# Designing a minibinder against a DUF3102 protein

The target is a DUF3102 domain-containing protein from Acetobacteraceae, and the sequence used may be a single domain of it. Its binding site is largely helical, with hydrophobic and charged side chains bordered by loops.

Target sequence: MNRPEDYVREIDKLWAEAQKRFLTIGRYLRHAIQANKGEFESKILPQLPFGRAVAYQLREVAEAVESKRFKEAELPRSYSAAYYLTLIPEKQISLARSRGLVRPQAARSEIMRFLKELAPVNTSEVKRQELLTKRREQIMKRIAKLREEMAEIDQELGKVAAIEGEAEEVQA

The starting minibinder has 77 residues and meets the site with two helices.

Starting sequence: MDEDEFDFDFDDDDDDEDADEYMEAFDEYLADIAARVQNGGEPDPEDLKEFISGLKKYNALQDAMIERLRRLFRRKN

Predicted structure:
């Protein structure tokens, strides 16, 4: 059994490495989009293992670092938390800092809650409902795939039970 | 030849949104574990091992993306 300190150190290291990687990806995406957005969307984006939403989120995080709006070291290590941080209006950044939202361990939910305080309730609620609906659909798709796998396992277990029953008949 | 030679496609069974879901799910999972550790929670050691394994896969995936992007930019330049 490994000590908790060893796991925490390894996680911290790997997570910081993940942050550097998504910033690197974002810088490439920023360059590609700036050069030719149409070519990016028709030729580059389909070859990526993520879609348009994630691509533009990563670009926005990279833009915030390149424009020195945020320091790389203070960004949330989660790319989506970093993205939501970039949505905060410039005049509200000082408030966000005082609430501790500009730090590596800042959670996405903390930043989203802050943004809800700034945005009109109706607009924020509609967006939230759309996101929750999409998430529920993704979960249902995952459940359906797991149910299919479970049915395959049950089928194999039925074959094993039939073999065992056949052996019992022979003994009798 | 075009860029379609890179065939990392997360949509094995026609799930068009799986690529975004994959990135989002890993990102949320990583953030959730980090928050639990910060709040003094003590995750099960087996969960921590799985988390580390997932981080290594996530980083390897991102490395492959970076190399693909570098190659595409070399061709464009």
């Amino acid at each position: 059994m490994n000590r908790p300190e060893d796991y925490v150190r390894e996680i911290d290291k790997l997570w910081a490495e993940a942050q550097k990687r998504f910033l690197t990806i974002g810088r490439y995406l920023r360059h590609a989009i700036q050069a030719n957005k149409g070519e990016f969307e028709s030729k580059i984006l389909p070859q990526l293992p993520f879609g348009r939403a994630v691509a533009y989120q990563l670009r926005e995080v990279a833009e915030a670092v390149e424009s020195k709006r945020f320091k790389e070291a203070e960004l949330p290590r989660s790319y989506s938390a970093a993205y939501y941080l970039t949505l905060i209006p410039e005049k509200q950044i000082s408030l966000a800092r005082s609430r501790g939202l500009v730090r590596p361990q800042a959670a996405r939910s903390e930043i989203m809650r802050f943004l809800k305080e700034l945005a009109p309730v109706n607009t924020s609620e509609v967006k939230r409902q759309e996101l929750l609906t999409k998430r529920r659909e993704q979960i249902m798709k995952r459940i359906a795939k797991l149910r299919e796998e479970m049915a395959e396992i049950d089928q194999e277990l039925g074959k094993v039970a039939a073999i065992e029953g056949e052996a019992e008949e022979v003994q009798a | 030849m075009d860029e379609d030679e890179f065939d990392f496609d997360f949509d094995d069974d026609d799930d068009d949104e799986d690529a975004d879901e994959y990135m989002e799910a890993f990102d949320e999972y990583l953030a959730d574990i980090a928050a639990r550790v910060q709040n003094g929670g003590e995750p099960d050691p087996e969960d921590l091992k799985e988390f580390i394994s997932g981080l290594k896969k996530y980083n390897a995936l991102q490395d492959a993306m970076i190399e693909r992007l570098r190659r595409l930019f070399r061709r464009k330049n």

All structures and changes in binding described here are computed predictions rather than measurements. Mutations are always in the binder, and each design is built on and compared with the incumbent, the best design so far.

## 1. I52P

Binder Ile52, in helix 2, packs against target Tyr7, Glu10, Ile11 and Leu14. Proline here is predicted to be harmful, and the starting design remains the incumbent. The variant cannot be placed reliably, probably because proline lacks the backbone NH that a helix needs.

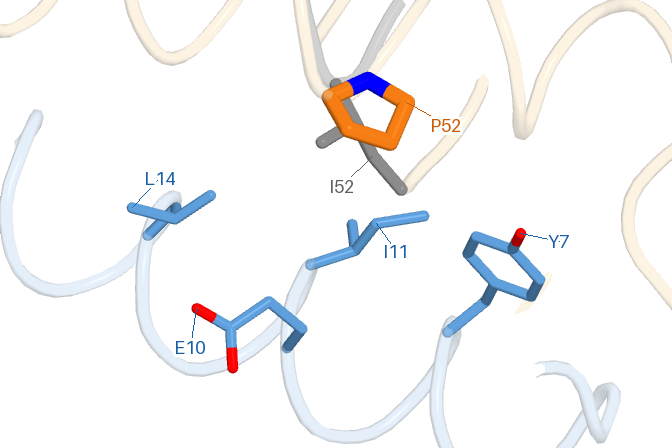
I52P near target Tyr7, Glu10, Ile11 and Leu14, with the old side chain gray, the new one orange and target residues blue. Dashes in these pictures mark polar contacts in a single prediction; the description keeps to bonds found in a majority of the models.

## 2. N59I

In helix 2, Asn59 hydrogen-bonds with target Leu14 and Arg21 and rests against Ala18 and Arg21. The mutation is predicted to boost binding and is carried forward. Isoleucine gives up the hydrogen bonds but packs against the same residues, suggesting that this patch prefers a nonpolar partner. Even arginine offers a hydrocarbon stem to lean on.

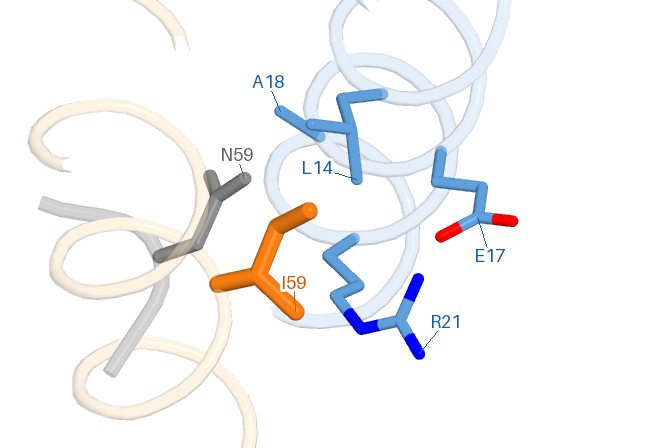
N59I beside target Leu14, Glu17, Ala18 and Arg21.

## 3. D11S

Asp11, in a binder loop, only grazes target Lys145. Serine is predicted to be harmless, and the incumbent stands. It makes no lasting contact, so the position seems peripheral.

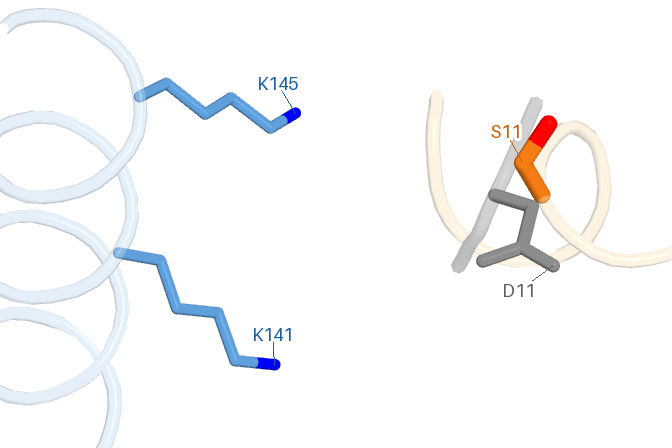
D11S with target Lys141 and Lys145.

## 4. L69F

Leu69, late in helix 2, contacts target Tyr28 and Leu48. Phenylalanine is predicted to be helpful, giving a new incumbent. The binder shifts, and the ring reaches target Leu29 and Ile44 as well, probably filling this hydrophobic pocket more completely.

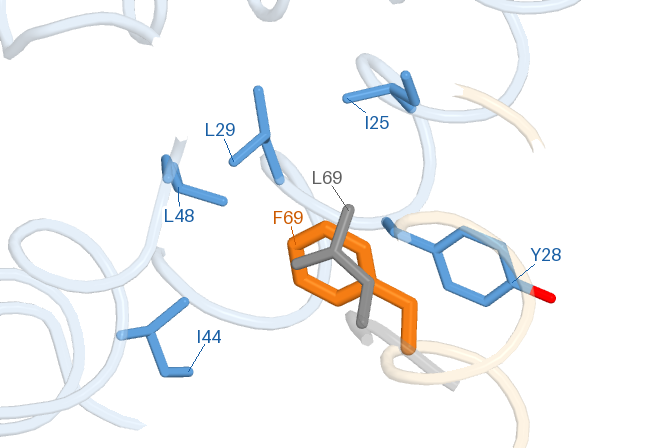
L69F among target Ile25, Tyr28, Leu29, Ile44 and Leu48.

## 5. F26A and M65V

Phe26, in helix 1, has no persistent target contact, while Met65, in helix 2, touches target Ile25, Leu48, Pro49 and Phe50. Together the mutations are predicted to boost binding, and both are kept.

Ala26 remains off the target, and Val65 retains Ile25 and Pro49. The pose moves, letting binder Tyr58 meet target Ala18 and binder Arg68 hydrogen-bond to target Gln47. Smaller side chains may let the helices settle better, but neither mutation can be credited alone.

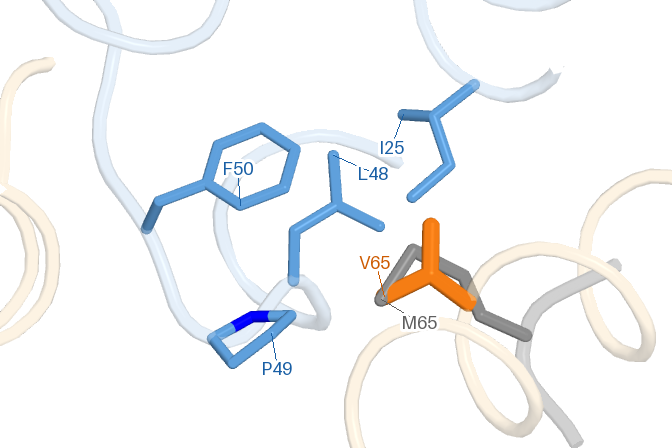
M65V near target Ile25, Leu48, Pro49 and Phe50.

## 6. L55F

Leu55, in helix 2, lies against target Leu14 and Trp15. The mutation is predicted to be helpful, and this design becomes the incumbent. Phenylalanine adds target Ile11 to those partners, and binder Val65 now reaches target Phe50. The broader ring likely covers more of the hydrophobic surface.

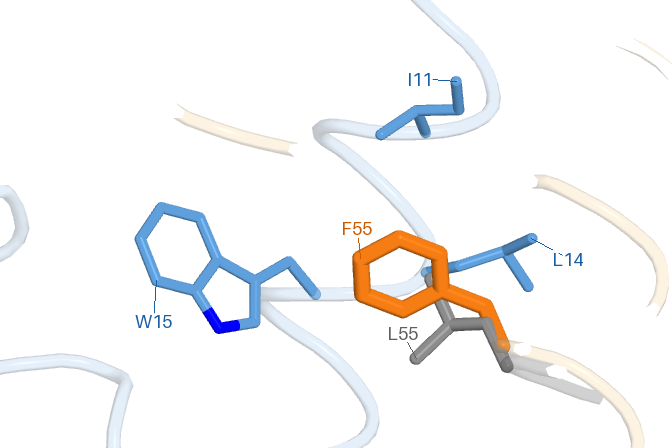
L55F against target Ile11, Leu14 and Trp15.

## 7. A34D and Q62D

Ala34, in helix 1, touches target Trp15. Gln62, in helix 2, hydrogen-bonds to the backbone of target Ala18 and packs against Ala18, Arg21 and Ile25. The pair is predicted to diminish binding sharply and is discarded. No dependable pose emerges. Burying a carboxylate against nonpolar surface is costly, and either aspartate could be responsible.

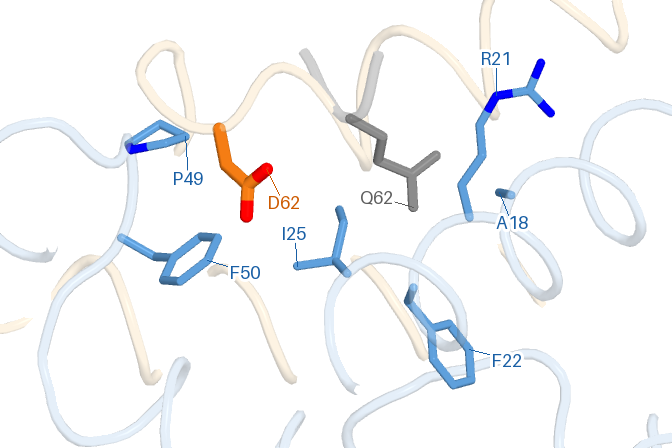
Q62D overlaid on the earlier pose, near target Ala18, Arg21, Phe22 and Ile25.

## 8. K49R

Lys49, early in helix 2, leans on target Tyr7. Arginine is predicted to be harmless but is not adopted. It has no stable target partner, which suggests the lysine contact contributes little.

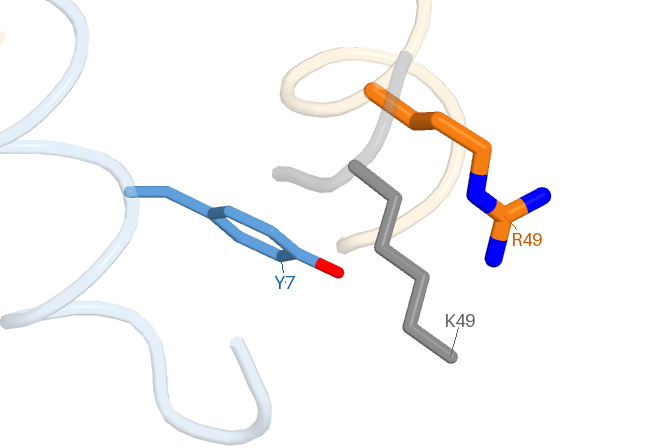
K49R beside target Tyr7.

## 9. E24D and F73L

Glu24, in helix 1, forms a backbone hydrogen bond with target Tyr79. Phe73, late in helix 2, contacts target Tyr28, His31 and Ala32. Predicted binding is about unchanged, so the incumbent stays. Asp24 keeps the bond and adds a salt bridge to target Arg108, while Leu73 retains only Tyr28. The effects could cancel, or both could be small.

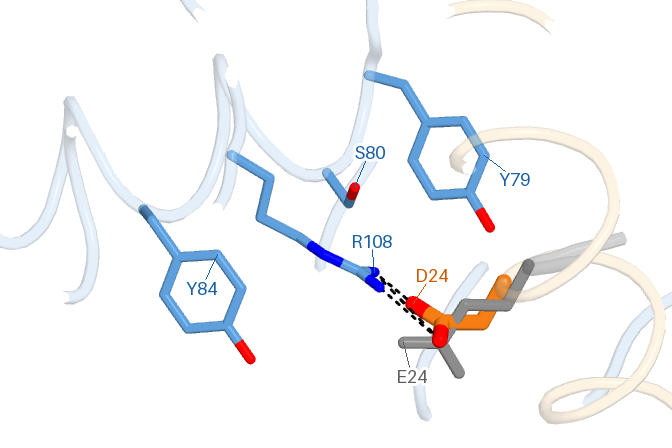
E24D near target Tyr79, Ser80, Tyr84 and Arg108.

## 10. E24D

Now Glu24, with its backbone bond to target Tyr79, is mutated alone. This is predicted to be harmless and is not retained. Aspartate preserves the bond and forms salt bridges with target Arg108 and Arg135. Such pairs may gain little because they compete with water.

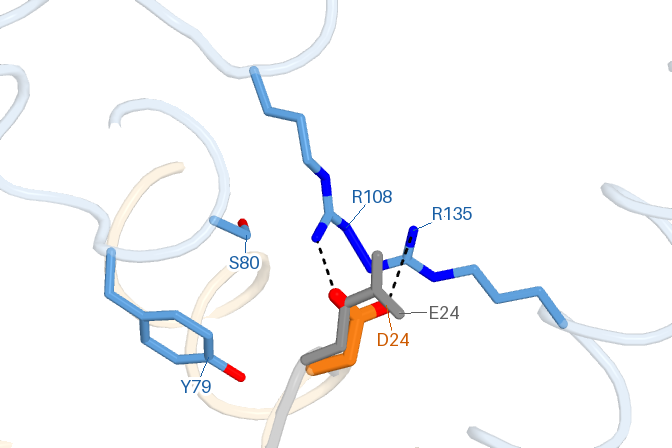
E24D in overlaid poses, with target Tyr79, Ser80, Arg108 and Arg135.

## 11. R75E

Arg75, at the far end of helix 2, has no regular target partner. Reversing its charge is predicted to be harmless, leaving the incumbent in place. Glutamate finds no partner either, which probably explains the tolerance.

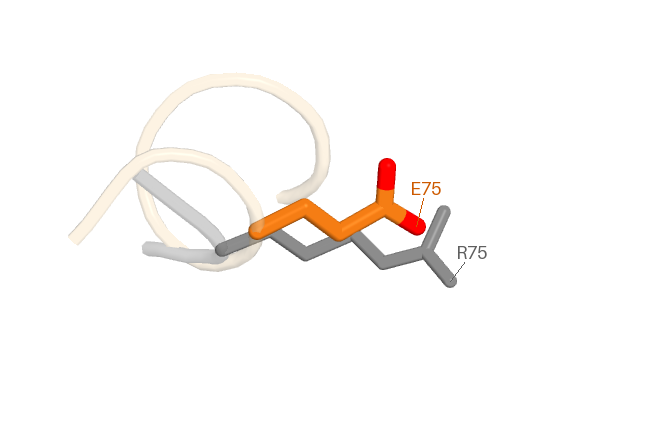
R75E, with no target residue close enough to draw.

## 12. D20E

Asp20, in helix 1, nestles against target Gly51, Ala53 and Val54 and hydrogen-bonds to their backbone. The mutation is predicted to be very harmful and is dropped.

Glutamate packs against target Phe50 and Val54 but keeps only the bond to Gly51, and binder Asp16 and Ala19 lose packing nearby. Aspartate likely caps the exposed NH groups at the start of a target helix, a geometry that one extra methylene can spoil.

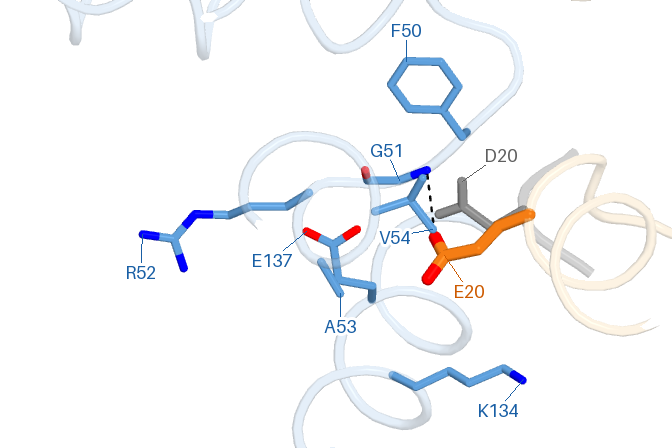
D20E by the target stretch from Phe50 to Val54.

## 13. Q38E and R70K

Gln38, in helix 1, brushes target Asp12 and Gln105. Arg70, in helix 2, packs against and hydrogen-bonds to target Tyr28. The pair is predicted to diminish binding greatly, and the incumbent holds.

Glu38 still skims Gln105, while Lys70 loses the hydrogen bond and hardly reaches Tyr28. Losing arginine's flat guanidinium group is a plausible cause, but the new negative charge at 38 cannot be excluded.

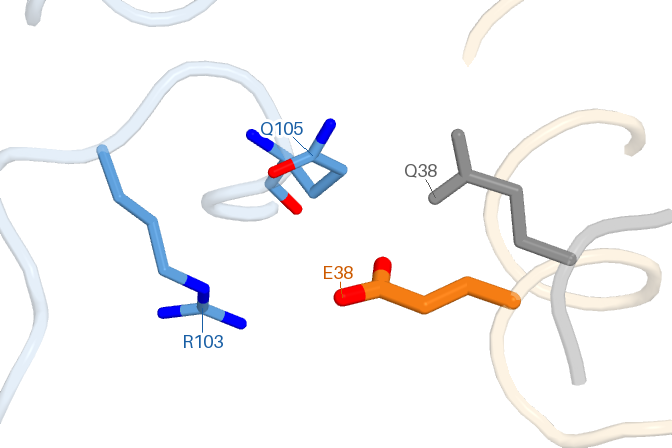
Q38E in overlaid poses, with target Arg103 and Gln105.

## 14. E24D and F73Y

Glu24 bonds through the backbone to target Tyr79, and Phe73 rests on target Tyr28, His31 and Ala32. This combination is predicted to be harmless, and neither mutation is kept. Asp24 again pairs with target Arg108, while Tyr73 holds Tyr28 and His31 but not Ala32. The edge of the site apparently accommodates a hydroxyl.

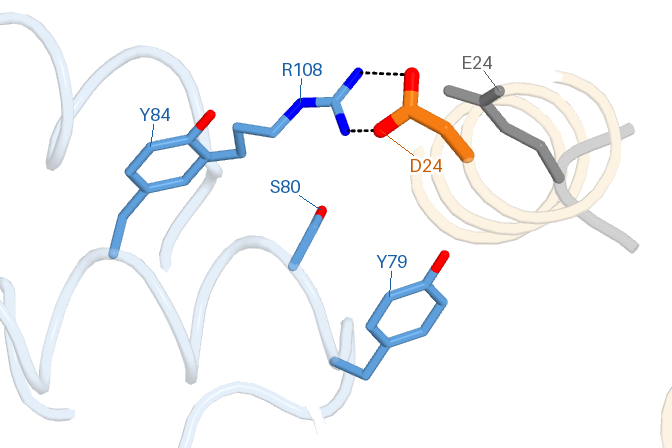
E24D alongside target Tyr79, Ser80, Tyr84 and Arg108.

## 15. F73L

Phe73, the partner of target Tyr28, His31 and Ala32, is now mutated alone. Leucine is predicted to be harmless and does not displace the incumbent. It touches only Tyr28, so the ring's other contacts seem dispensable.

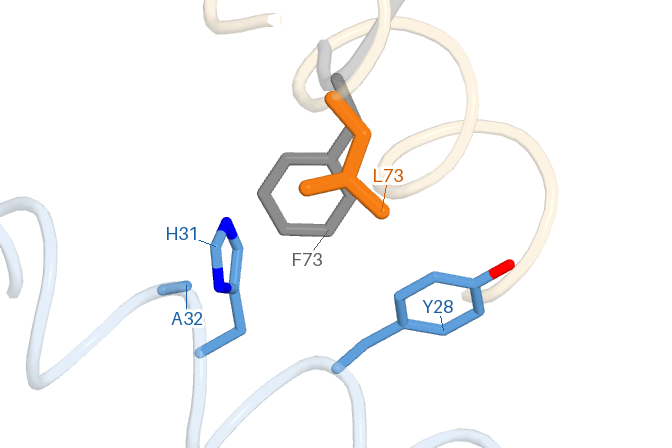
F73L near target Tyr28, His31 and Ala32.

## 16. Q62K

Gln62 sits against target Ala18, Arg21 and Ile25, hydrogen-bonded to the Ala18 backbone. Lysine is predicted to diminish binding severely and is rejected. It packs against target Arg21, Phe22 and Ile25 without that bond. A positive charge beside arginine and nonpolar residues is probably costly, and the earlier aspartate result is also consistent with a preference for neutrality.

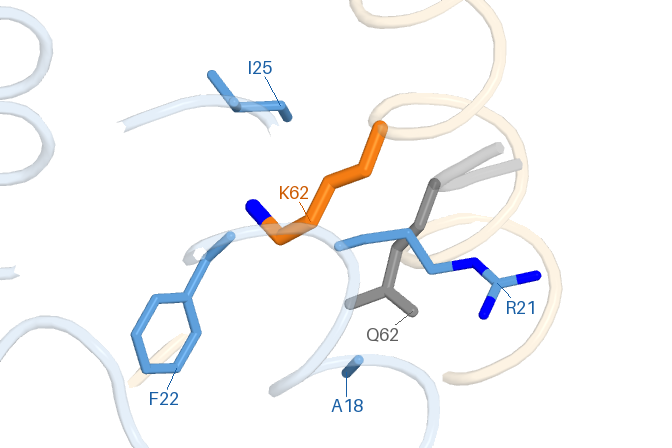
Q62K among target Ala18, Arg21, Phe22 and Ile25.

## 17. L48Y and F51Q

Early in helix 2, Leu48 contacts target Pro4 and Tyr7, and Phe51 contacts target Ile11. The pair is predicted to be harmless but is not carried forward. Tyr48 keeps only Tyr7, and Gln51 loses steady contact. This end of the interface seems forgiving, though compensation between the mutations is possible.

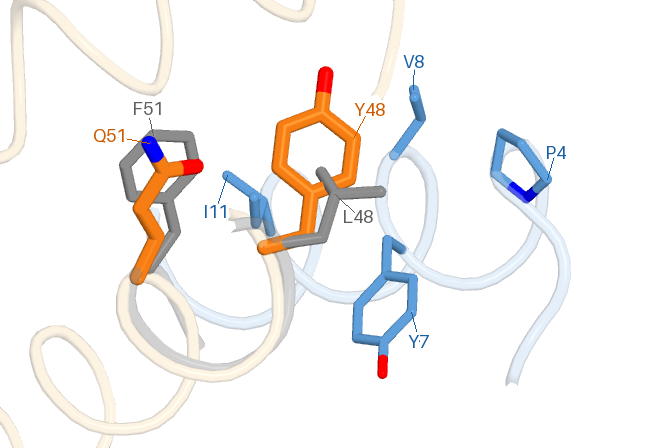
L48Y and F51Q in overlaid poses, with target Pro4, Tyr7, Val8 and Ile11.

## 18. D20L and F69L

Asp20 hydrogen-bonds to the backbone of target Gly51, Ala53 and Val54, while Phe69 packs among target Tyr28, Leu29, Ile44 and Leu48. Mutating both is predicted to be strongly harmful, so the incumbent remains.

The binder shifts. Leu20 cannot make side-chain hydrogen bonds and touches only Val54, while Leu69 trades Ile44 for target Ile25. Given designs 4 and 12, both mutations probably contribute, in unknown shares.

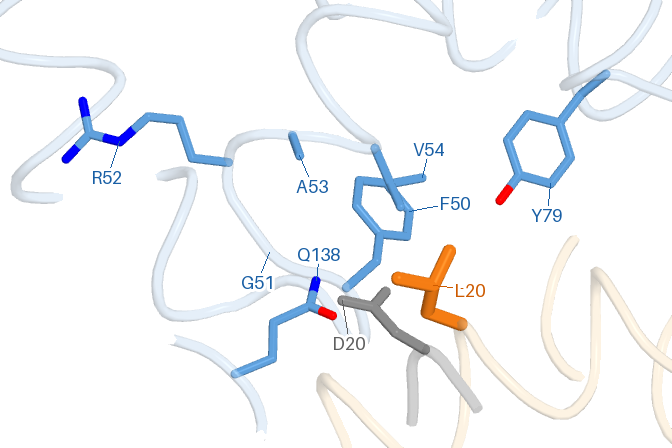
D20L near the target stretch from Phe50 to Val54.

## What the target wants

The overall best is design 6, carrying F26A, L55F, N59I, M65V and L69F. It is predicted to bind far better than the start, with a confidently modelled interface.

Final sequence: MDEDEFDFDFDDDDDDEDADEYMEAADEYLADIAARVQNGGEPDPEDLKEFISGFKKYIALQDAVIERFRRLFRRKN

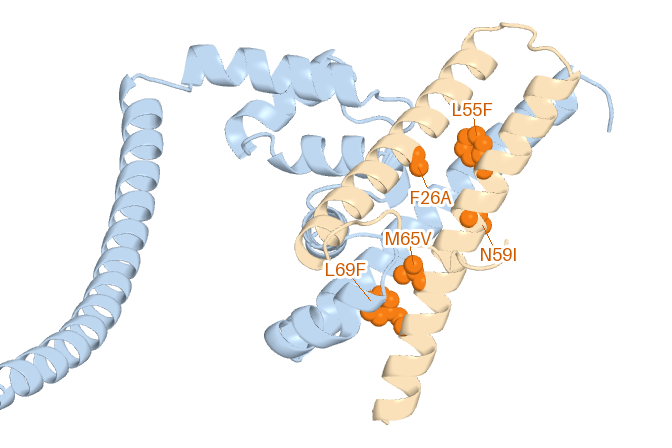
The whole final complex, with the target pale blue, the binder pale orange and side chains that differ from the start as orange spheres.

The predictions favor a hydrophobic stripe along binder helix 2: phenylalanine at 55 against target Ile11, Leu14 and Trp15, isoleucine at 59 over target Ala18, and phenylalanine at 69 in the pocket by target Tyr28. Valine at 65 is favored with alanine at 26, though they were only tested together.

They also favor precise polar contacts: the short carboxylate of binder Asp20 at the target backbone, neutral Gln62 by target Ala18 and, less certainly, Arg70 on target Tyr28. Binder positions 11, 24, 48, 49, 51, 73 and 75 tolerate the substitutions tried, and extra salt bridges at 24 bring no predicted gain. The changes to avoid are proline at 52, a longer or nonpolar side chain at 20, and charge at 62 or possibly 34 and 38.